# Mutations at an antibody interface with ABC-three component system middle component 6

The surface covered by this antibody Fv is largely helical, mixing exposed tyrosines and aliphatic side chains with several aspartates. It belongs to ABC-three component system middle component 6, from Pseudomonadaceae.

Target sequence: MSMLTLDSDPVLNPVNIGAELISFMLSKESNRFQLDDLYRFVQGRFSVSYDVFAYTMDWLYLIGAVDMDERGVVQYAP

Starting binder: VH: QVQLVQSGAEVKKPGASVKVSCKAFGYTFTFDSIHWVRQAPGQGLEWVGWIVLKIGETRYAQKFQGRVTMTRDTSISTAYMELSRLRSDDTAVYYCARSRLLMGRALDSWGQGTMVTVSS VL: DIQMTQSPSSVSASVGDRVTIACQASQYLILFLNWYQQRPGKAPQLLIYKASTLHSGVPSRFSGSGSGTDFTLTINSLQPEDFATYYCQQGRSLPLTFGGGTKLEIK

Predicted starting complex, target first:
């Protein structure tokens, strides 16, 4: 039911999705993540499109919560 | 660094379909997306839709929903846009353009454009 | 959809002048605003992304500013190659939308 409403407008909820992404990264021993692994986590958790994931990543980067290198390796940067 | 090369100009009659290709050179597998943007003669830019190359996910502008299909063939690094039931007001240059993550959905590389002319 | 209003629609200027182009969004964009240059007969090219970040290879005479709904592209000391049409584009939500363009002509 609630999963059916998540894909219509990706501008909503980057805070919620971002918080879960940060929590996921903090739950791991490594501070370095492949983009593919983060996308799969968000897709599985929220059943949202890539567009919603991409917007969330852009927002996390904008606020300084994550960094990403040229190869798409992401790290948490509190 | 990435180069997008599009198929050649097309002349079509109303009611026909057109399929435009966009071949990418010089970039690696990532979650890059290919967007299609059109420009009618003397007019501005209009977003048609996108496809995420790695996973094939698409989204189309509402006015094209039901008439446009975007696909890709990762083995030859090529994206396609097919527009059906063509009308004279579909006459435009059709561009493919790439977006990368963390660039605010900026279109950082553009193909040379494909002129599609729809005339009766 | 987020509507983008660009002004002026055209401007005449001389080499060496400073030109400012405005872009206004119908919704709050934060910093998700990008600028393009299009020379006659050519594809658009990215100039500035995320409001103020200069794209690789773009001359420093180009600068972007603003946030939220009001954004500005500034070109200092115009050069002959700068006479083109300029577009803003919002990146916050799909569909991506563009301003109507600003044609910069030599005086």

All structures and outcomes here are computed predictions, plausible but untested by experiment. The prefixes H: and L: mark the binder's heavy and light chains, each numbered sequentially, and target residues have no prefix. Each design is built on and compared with the parent sequence, the best so far; mutations carry forward only when the design improves on it.

## H: R to K at position 105

H:R105, in CDR-H3, hydrogen-bonds to the D51 backbone. The lysine variant is kept, as it is predicted to bind better. H:K105 only grazes D51 and D58, and H:G104 loses its bond to D58, while H:K54 gains contact with D36 and L:I30 with W59. These exchanges do not clearly explain the gain.

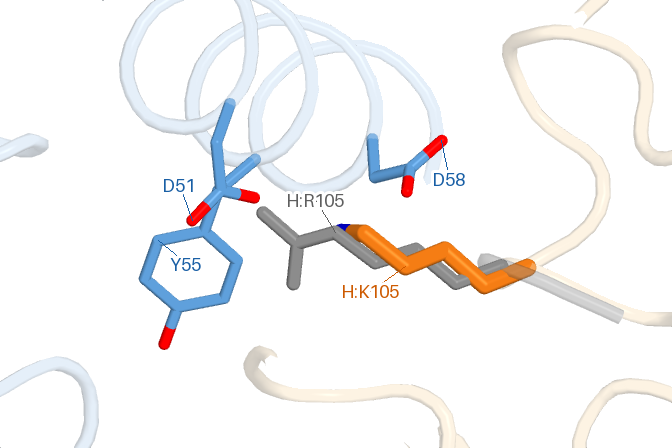
H: R (gray) to K (orange) at position 105, with target residues D51, Y55 and D58 in blue. In every panel, a dashed line is a polar contact in that particular model; the text follows the consensus of the predictions, so the two can differ.

## L: R to W at position 92 and L to R at position 94

In CDR-L3, L:R92 rests on Y55 and L:L94 on D51. The predicted effect of replacing both is strongly detrimental to affinity. L:W92 touches M3 and Y55, and L:R94 forms a salt bridge with D51, but L:I30 leaves W59. The new side chains may unsettle neighboring packing.

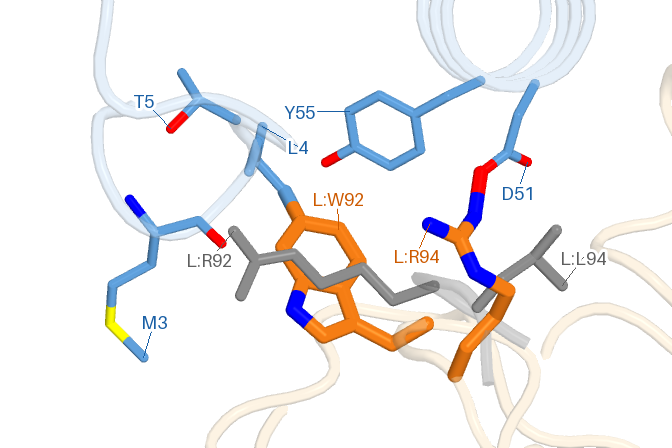
L: R to W at position 92 and L to R at position 94, with M3, D51 and Y55.

## H: L to I at position 102; L: R to W at position 92

H:L102 lies against M57, Y61 and M68, and L:R92 against Y55. Given these mutations, the binder is predicted to bind worse. H:I102 keeps a backbone bond to D58 but loses M57. L:W92 scarcely reaches Y55, which L:F32 also loses, so looser packing is a plausible cause.

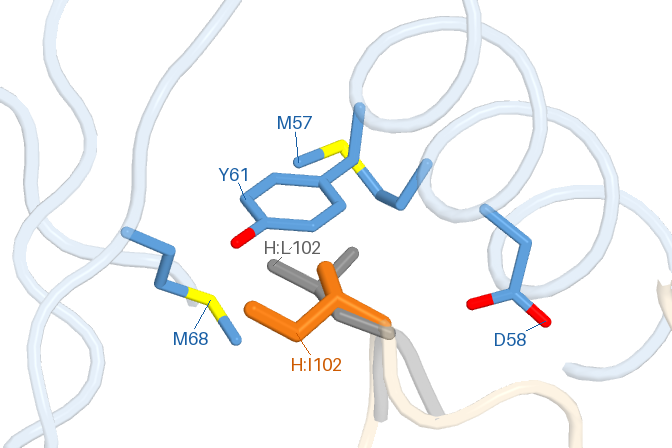
H: L to I at position 102, with M57, D58, Y61 and M68.

## H: I to Y at position 55; L: R to T at position 92

H:I55, in CDR-H2, contacts Y39 and Y50, while L:R92 contacts Y55. This design is predicted to bind more strongly and becomes the parent sequence. Both new residues keep those contacts, although L:I30 loses W59. H:Y55 adds a hydrogen bond to D36, which isoleucine's side chain cannot offer. That may help, but neither mutation is tested alone.

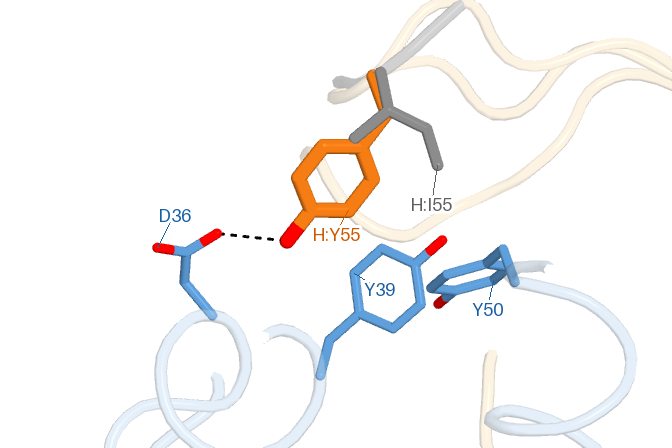
H: I to Y at position 55, with D36, Y39 and Y50.

## H: K to R at position 105; L: T to G at position 92

H:K105 brushes D51, Y55 and D58, and L:T92 sits against Y55. Calculations indicate that these mutations disfavor complex formation. H:R105 regains its D51 backbone bond and contacts Y55, but L:G92, lacking a side chain, hardly meets Y55. Reversing the earlier lysine mutation probably contributes.

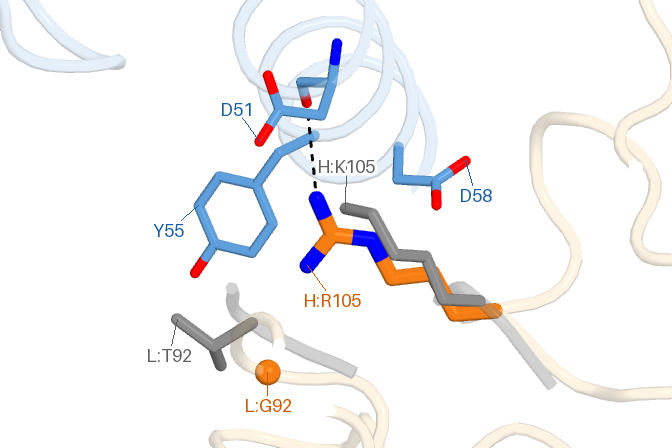
H: K to R at position 105 and L: T to G at position 92, with D51, Y55 and D58.

## H: F to W at position 29 and K to R at position 105

H:F29, in CDR-H1, contacts L35, R71 and G72, whereas H:K105 only skims the target. This variant is dropped, with weaker binding predicted. H:W29 moves to M68 and E70, H:R105 bonds to the D51 backbone, and H:W50 loses Y50. Either the larger ring or the arginine could be responsible.

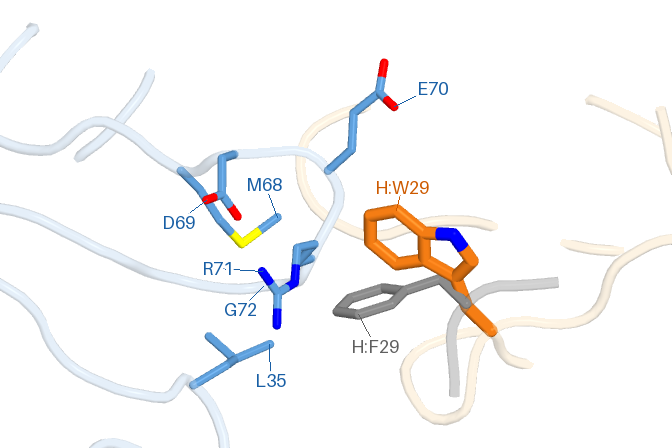
H: F to W at position 29, with L35, M68, E70 and R71.

## H: K to R at position 105; L: T to Q at position 92

H:K105 again starts loosely beside D51, with L:T92 on Y55. The expected effect on affinity is detrimental. L:Q92 keeps Y55 and H:R105 makes its backbone bond, but H:W50 loses Y50 and L:F32 loses L62. Every return to arginine fares worse, suggesting that lysine fits this site better.

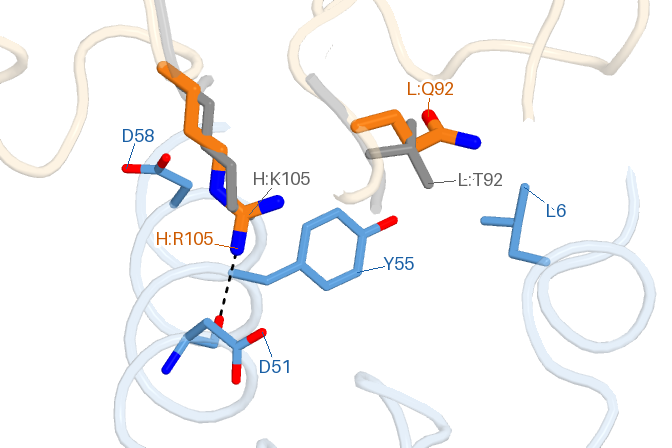
H: K to R at position 105 and L: T to Q at position 92, with D51, Y55 and D58.

## H: F to I at position 29 and L to I at position 102

H:F29 touches L35, R71 and G72, and H:L102 touches M57, Y61 and M68. With both isoleucines, the binder is expected to bind about as well, so the parent sequence stays. H:I29 merely grazes E70, and H:I102 loses M57. These contacts seem dispensable, hinting that L:W92 caused the earlier loss when paired with H:I102.

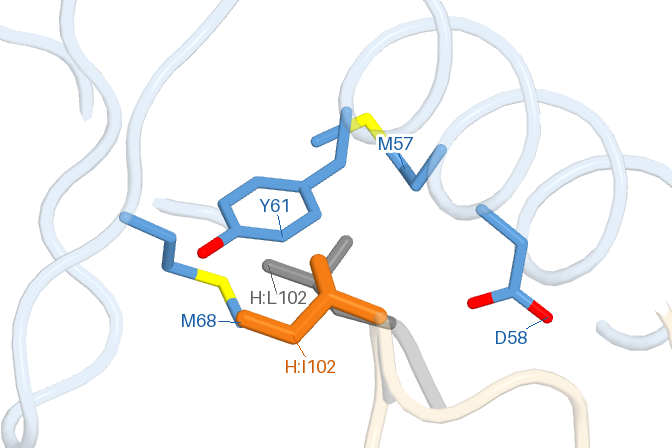
H: L to I at position 102, with M57, D58, Y61 and M68.

## H: Y to E at position 55 and G to D at position 104

H:Y55 bonds to D36 and contacts Y39 and Y50, while H:G104 makes a backbone bond to D58. The variant is predicted to bind far less strongly than the parent sequence. It cannot be placed reliably on the target, so its contacts are unknown. Repulsion between the new carboxylates and these aspartates is a reasonable guess.

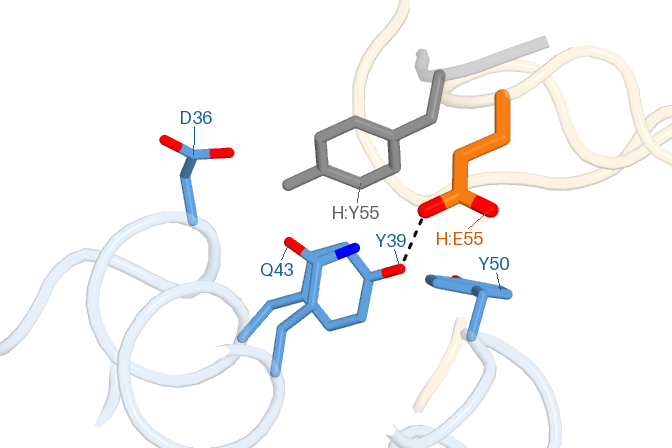
H: Y to E at position 55, with D36, Y39 and Y50.

## H: R to Y at position 59; L: L to F at position 29

H:R59 forms salt bridges with D7 and D51, while L:L29, in CDR-L1, has no stable contact. Calculations indicate that the pair favors complex formation, and both mutations are carried forward. H:Y59 makes no lasting contact, but L:F29 reaches L12 and P14. H:M103 and H:K105 gain backbone bonds with D58 and D51, respectively. These bonds and the new hydrophobic packing may outweigh the lost salt bridges.

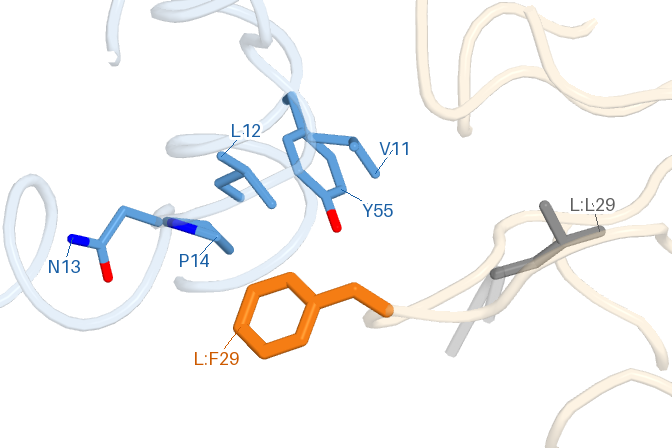
L: L to F at position 29, with L12 and P14 and the old binder laid onto the new pose.

## H: Y to N at position 55; L: S to I at position 93

H:Y55 engages D36, Y39 and Y50, while L:S93 has no consistent partner. This variant is dropped, with far worse binding predicted. H:N55 loses the D36 bond and hardly reaches the tyrosines, and L:I93 only brushes S2. Removing the aromatic ring is the likelier cause.

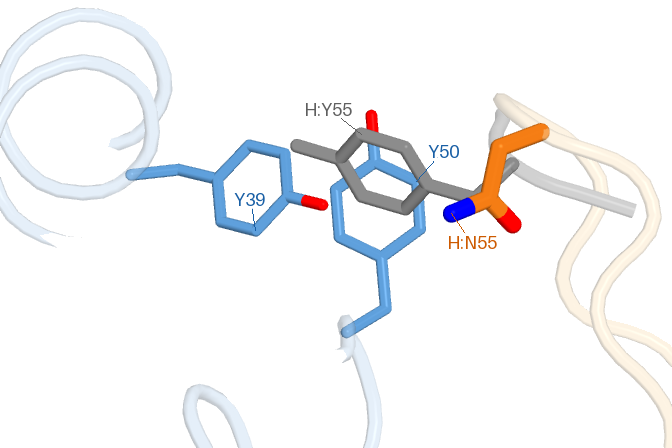
H: Y to N at position 55, with Y39 and Y50 and the old binder laid onto the new pose.

## H: F to Y at position 31 and Y to I at position 55

H:F31 contacts L35 and makes a backbone bond to Y50, and H:Y55 bonds to D36. The modelled effect on affinity is detrimental. H:Y31 packs more widely and bonds to D36, while H:I55 keeps only Y39 and Y50. H:E57 and H:M103 lose hydrogen bonds, suggesting that relocating the tyrosine disturbs the polar network.

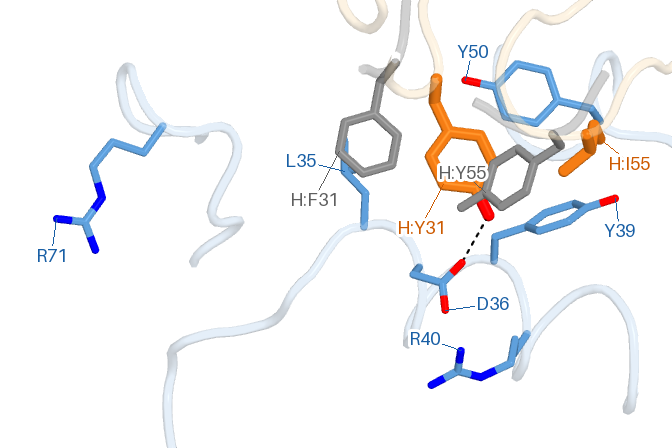
H: F to Y at position 31 and Y to I at position 55, with L35, D36, Y39 and Y50.

## H: L to I at position 101; L: L to F at position 94

H:L101 sits among L35, Y50, A54 and M68, and L:L94 touches D51. With these mutations, the binder is predicted to bind far worse. H:I101 trades Y50 for M57, L:F94 stays on D51, and the pose shifts. Both remain hydrophobic, so shape probably matters at one or both sites.

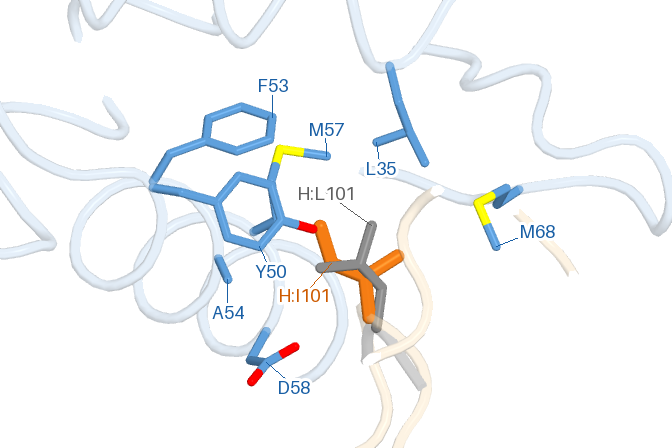
H: L to I at position 101, with L35, Y50, A54, M57 and M68.

## H: V to F at position 52

H:V52 rests against Y50. The phenylalanine variant is predicted to bind less strongly than the parent sequence. H:F52 adds contact with Y39, but the binder shifts, separating H:Y55 from Y50 and H:L101 from M68. The ring appears too bulky here.

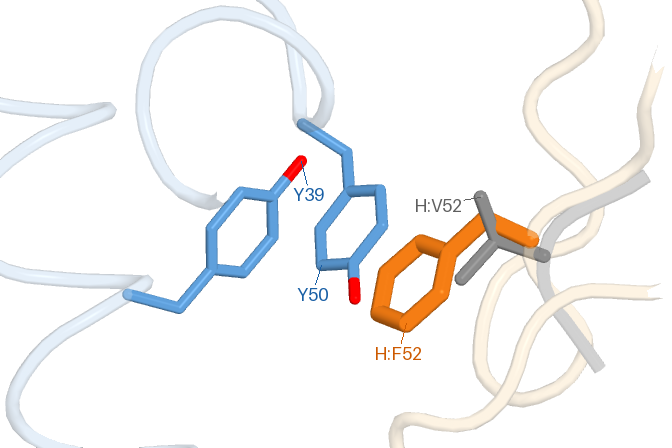
H: V to F at position 52, with Y39 and Y50.

## H: E to A at position 57; L: F to M at position 32

H:E57 hydrogen-bonds to Y39 and the Y50 backbone, and L:F32 covers Y55, D58, W59 and L62. Calculations indicate that these mutations strongly disfavor complex formation. H:A57 loses both bonds, and L:M32 keeps only Y55 and D58. Either loss could account for the decline.

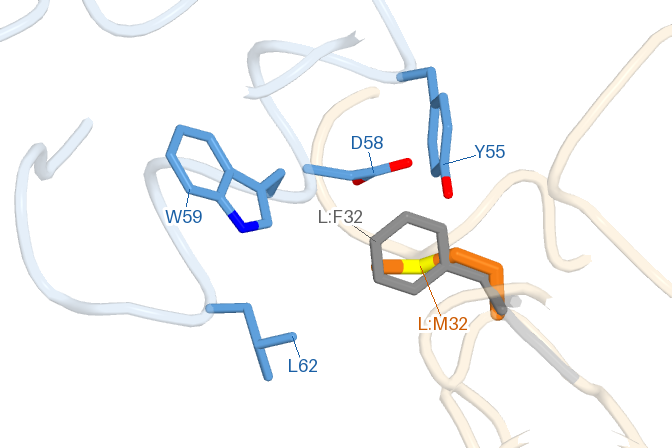
L: F to M at position 32, with Y55, D58, W59 and L62.

## H: V to L at position 52; L: F to N at position 29

H:V52 touches Y50, and L:F29 lies on L12 and P14. The variant is dropped, as it is expected to bind far worse. L:N29 leaves the hydrophobic patch and just reaches S2. H:L52 keeps Y50, but H:Y55 again loses it, so crowding may compound the lost packing.

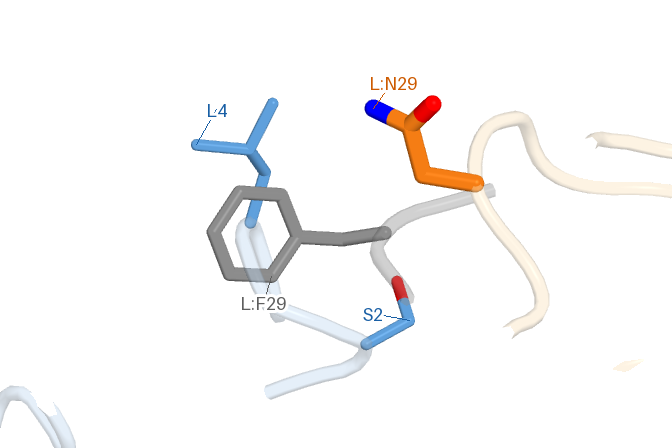
L: F to N at position 29, with S2 and L4 and the old binder laid onto the new pose.

## H: K to N at position 105; L: I to D at position 30

H:K105 now bonds to the D51 backbone, while L:I30 contacts W59 and Y55, with a backbone bond to the latter. The predicted effect on affinity is severely detrimental. H:N105 disengages, and L:D30 only skims L4 and Y55. Lost packing and a more negative charge probably both suit this acidic, aromatic surface poorly.

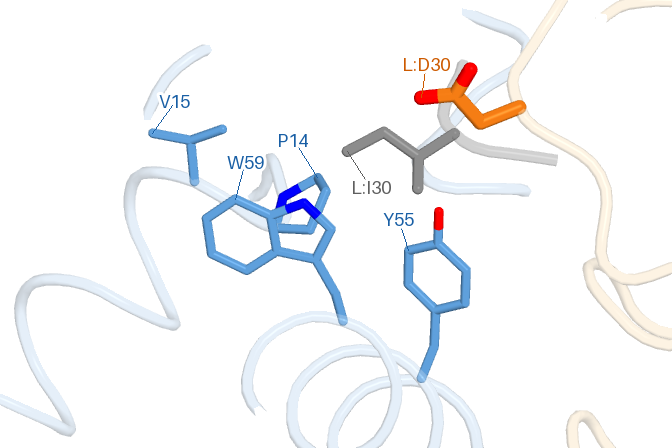
L: I to D at position 30, with P14, Y55 and W59.

## H: F to L at position 31 and W to R at position 50

H:F31 lies against L35, and H:W50 against Y50 and D51. Given these mutations, the binder is expected to bind far worse. H:L31 contacts L35, Y39 and Y50, and H:R50 forms a salt bridge with D51, but the pose shifts and H:E57 loses both hydrogen bonds. Charge pairing may be a poor substitute for aromatic packing here.

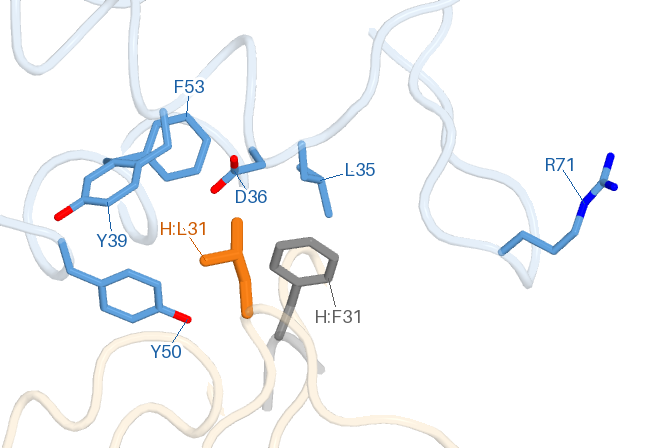
H: F to L at position 31, with L35, Y39 and Y50.

## The final design and what the target favors

The best design carries H:Y55, H:Y59, H:K105, L:F29 and L:T92. It is predicted to bind far better than the starting binder, and its interface is modelled with confidence.

Final sequence: VH: QVQLVQSGAEVKKPGASVKVSCKAFGYTFTFDSIHWVRQAPGQGLEWVGWIVLKYGETYYAQKFQGRVTMTRDTSISTAYMELSRLRSDDTAVYYCARSRLLMGKALDSWGQGTMVTVSS VL: DIQMTQSPSSVSASVGDRVTIACQASQYFILFLNWYQQRPGKAPQLLIYKASTLHSGVPSRFSGSGSGTDFTLTINSLQPEDFATYYCQQGTSLPLTFGGGTKLEIK

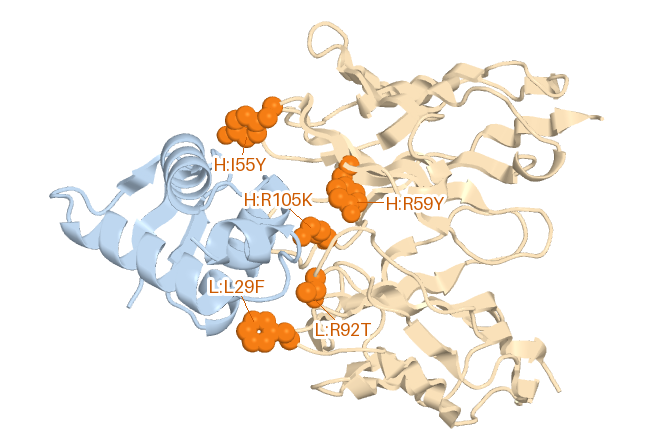
The final complex, with the target pale blue, the binder pale orange and the mutated side chains as orange spheres.

The predictions favor close hydrophobic packing edged by hydrogen bonds, although paired mutations leave most individual contributions uncertain. Around D36, Y39 and Y50, they favor aromatic H:F31, H:W50 and H:Y55, a small H:V52, and hydrogen bonding from H:E57. In CDR-H3, they favor H:L101 against L35, A54 and M68, leucine or isoleucine at position 102, backbone bonds from positions 102 to 104 to D58, and H:K105 beside D51. On the light chain, they favor hydrophobic L:F29 on L12 and P14, L:I30 and L:F32 over Y55 and W59, and the modestly sized L:T92 and L:L94.

The same predictions argue against acidic residues facing D36 or D58, extra bulk at H:V52, and polar replacements for hydrophobic contacts. A new salt bridge to D51 is not enough in itself, since every design that gains one is predicted to bind worse.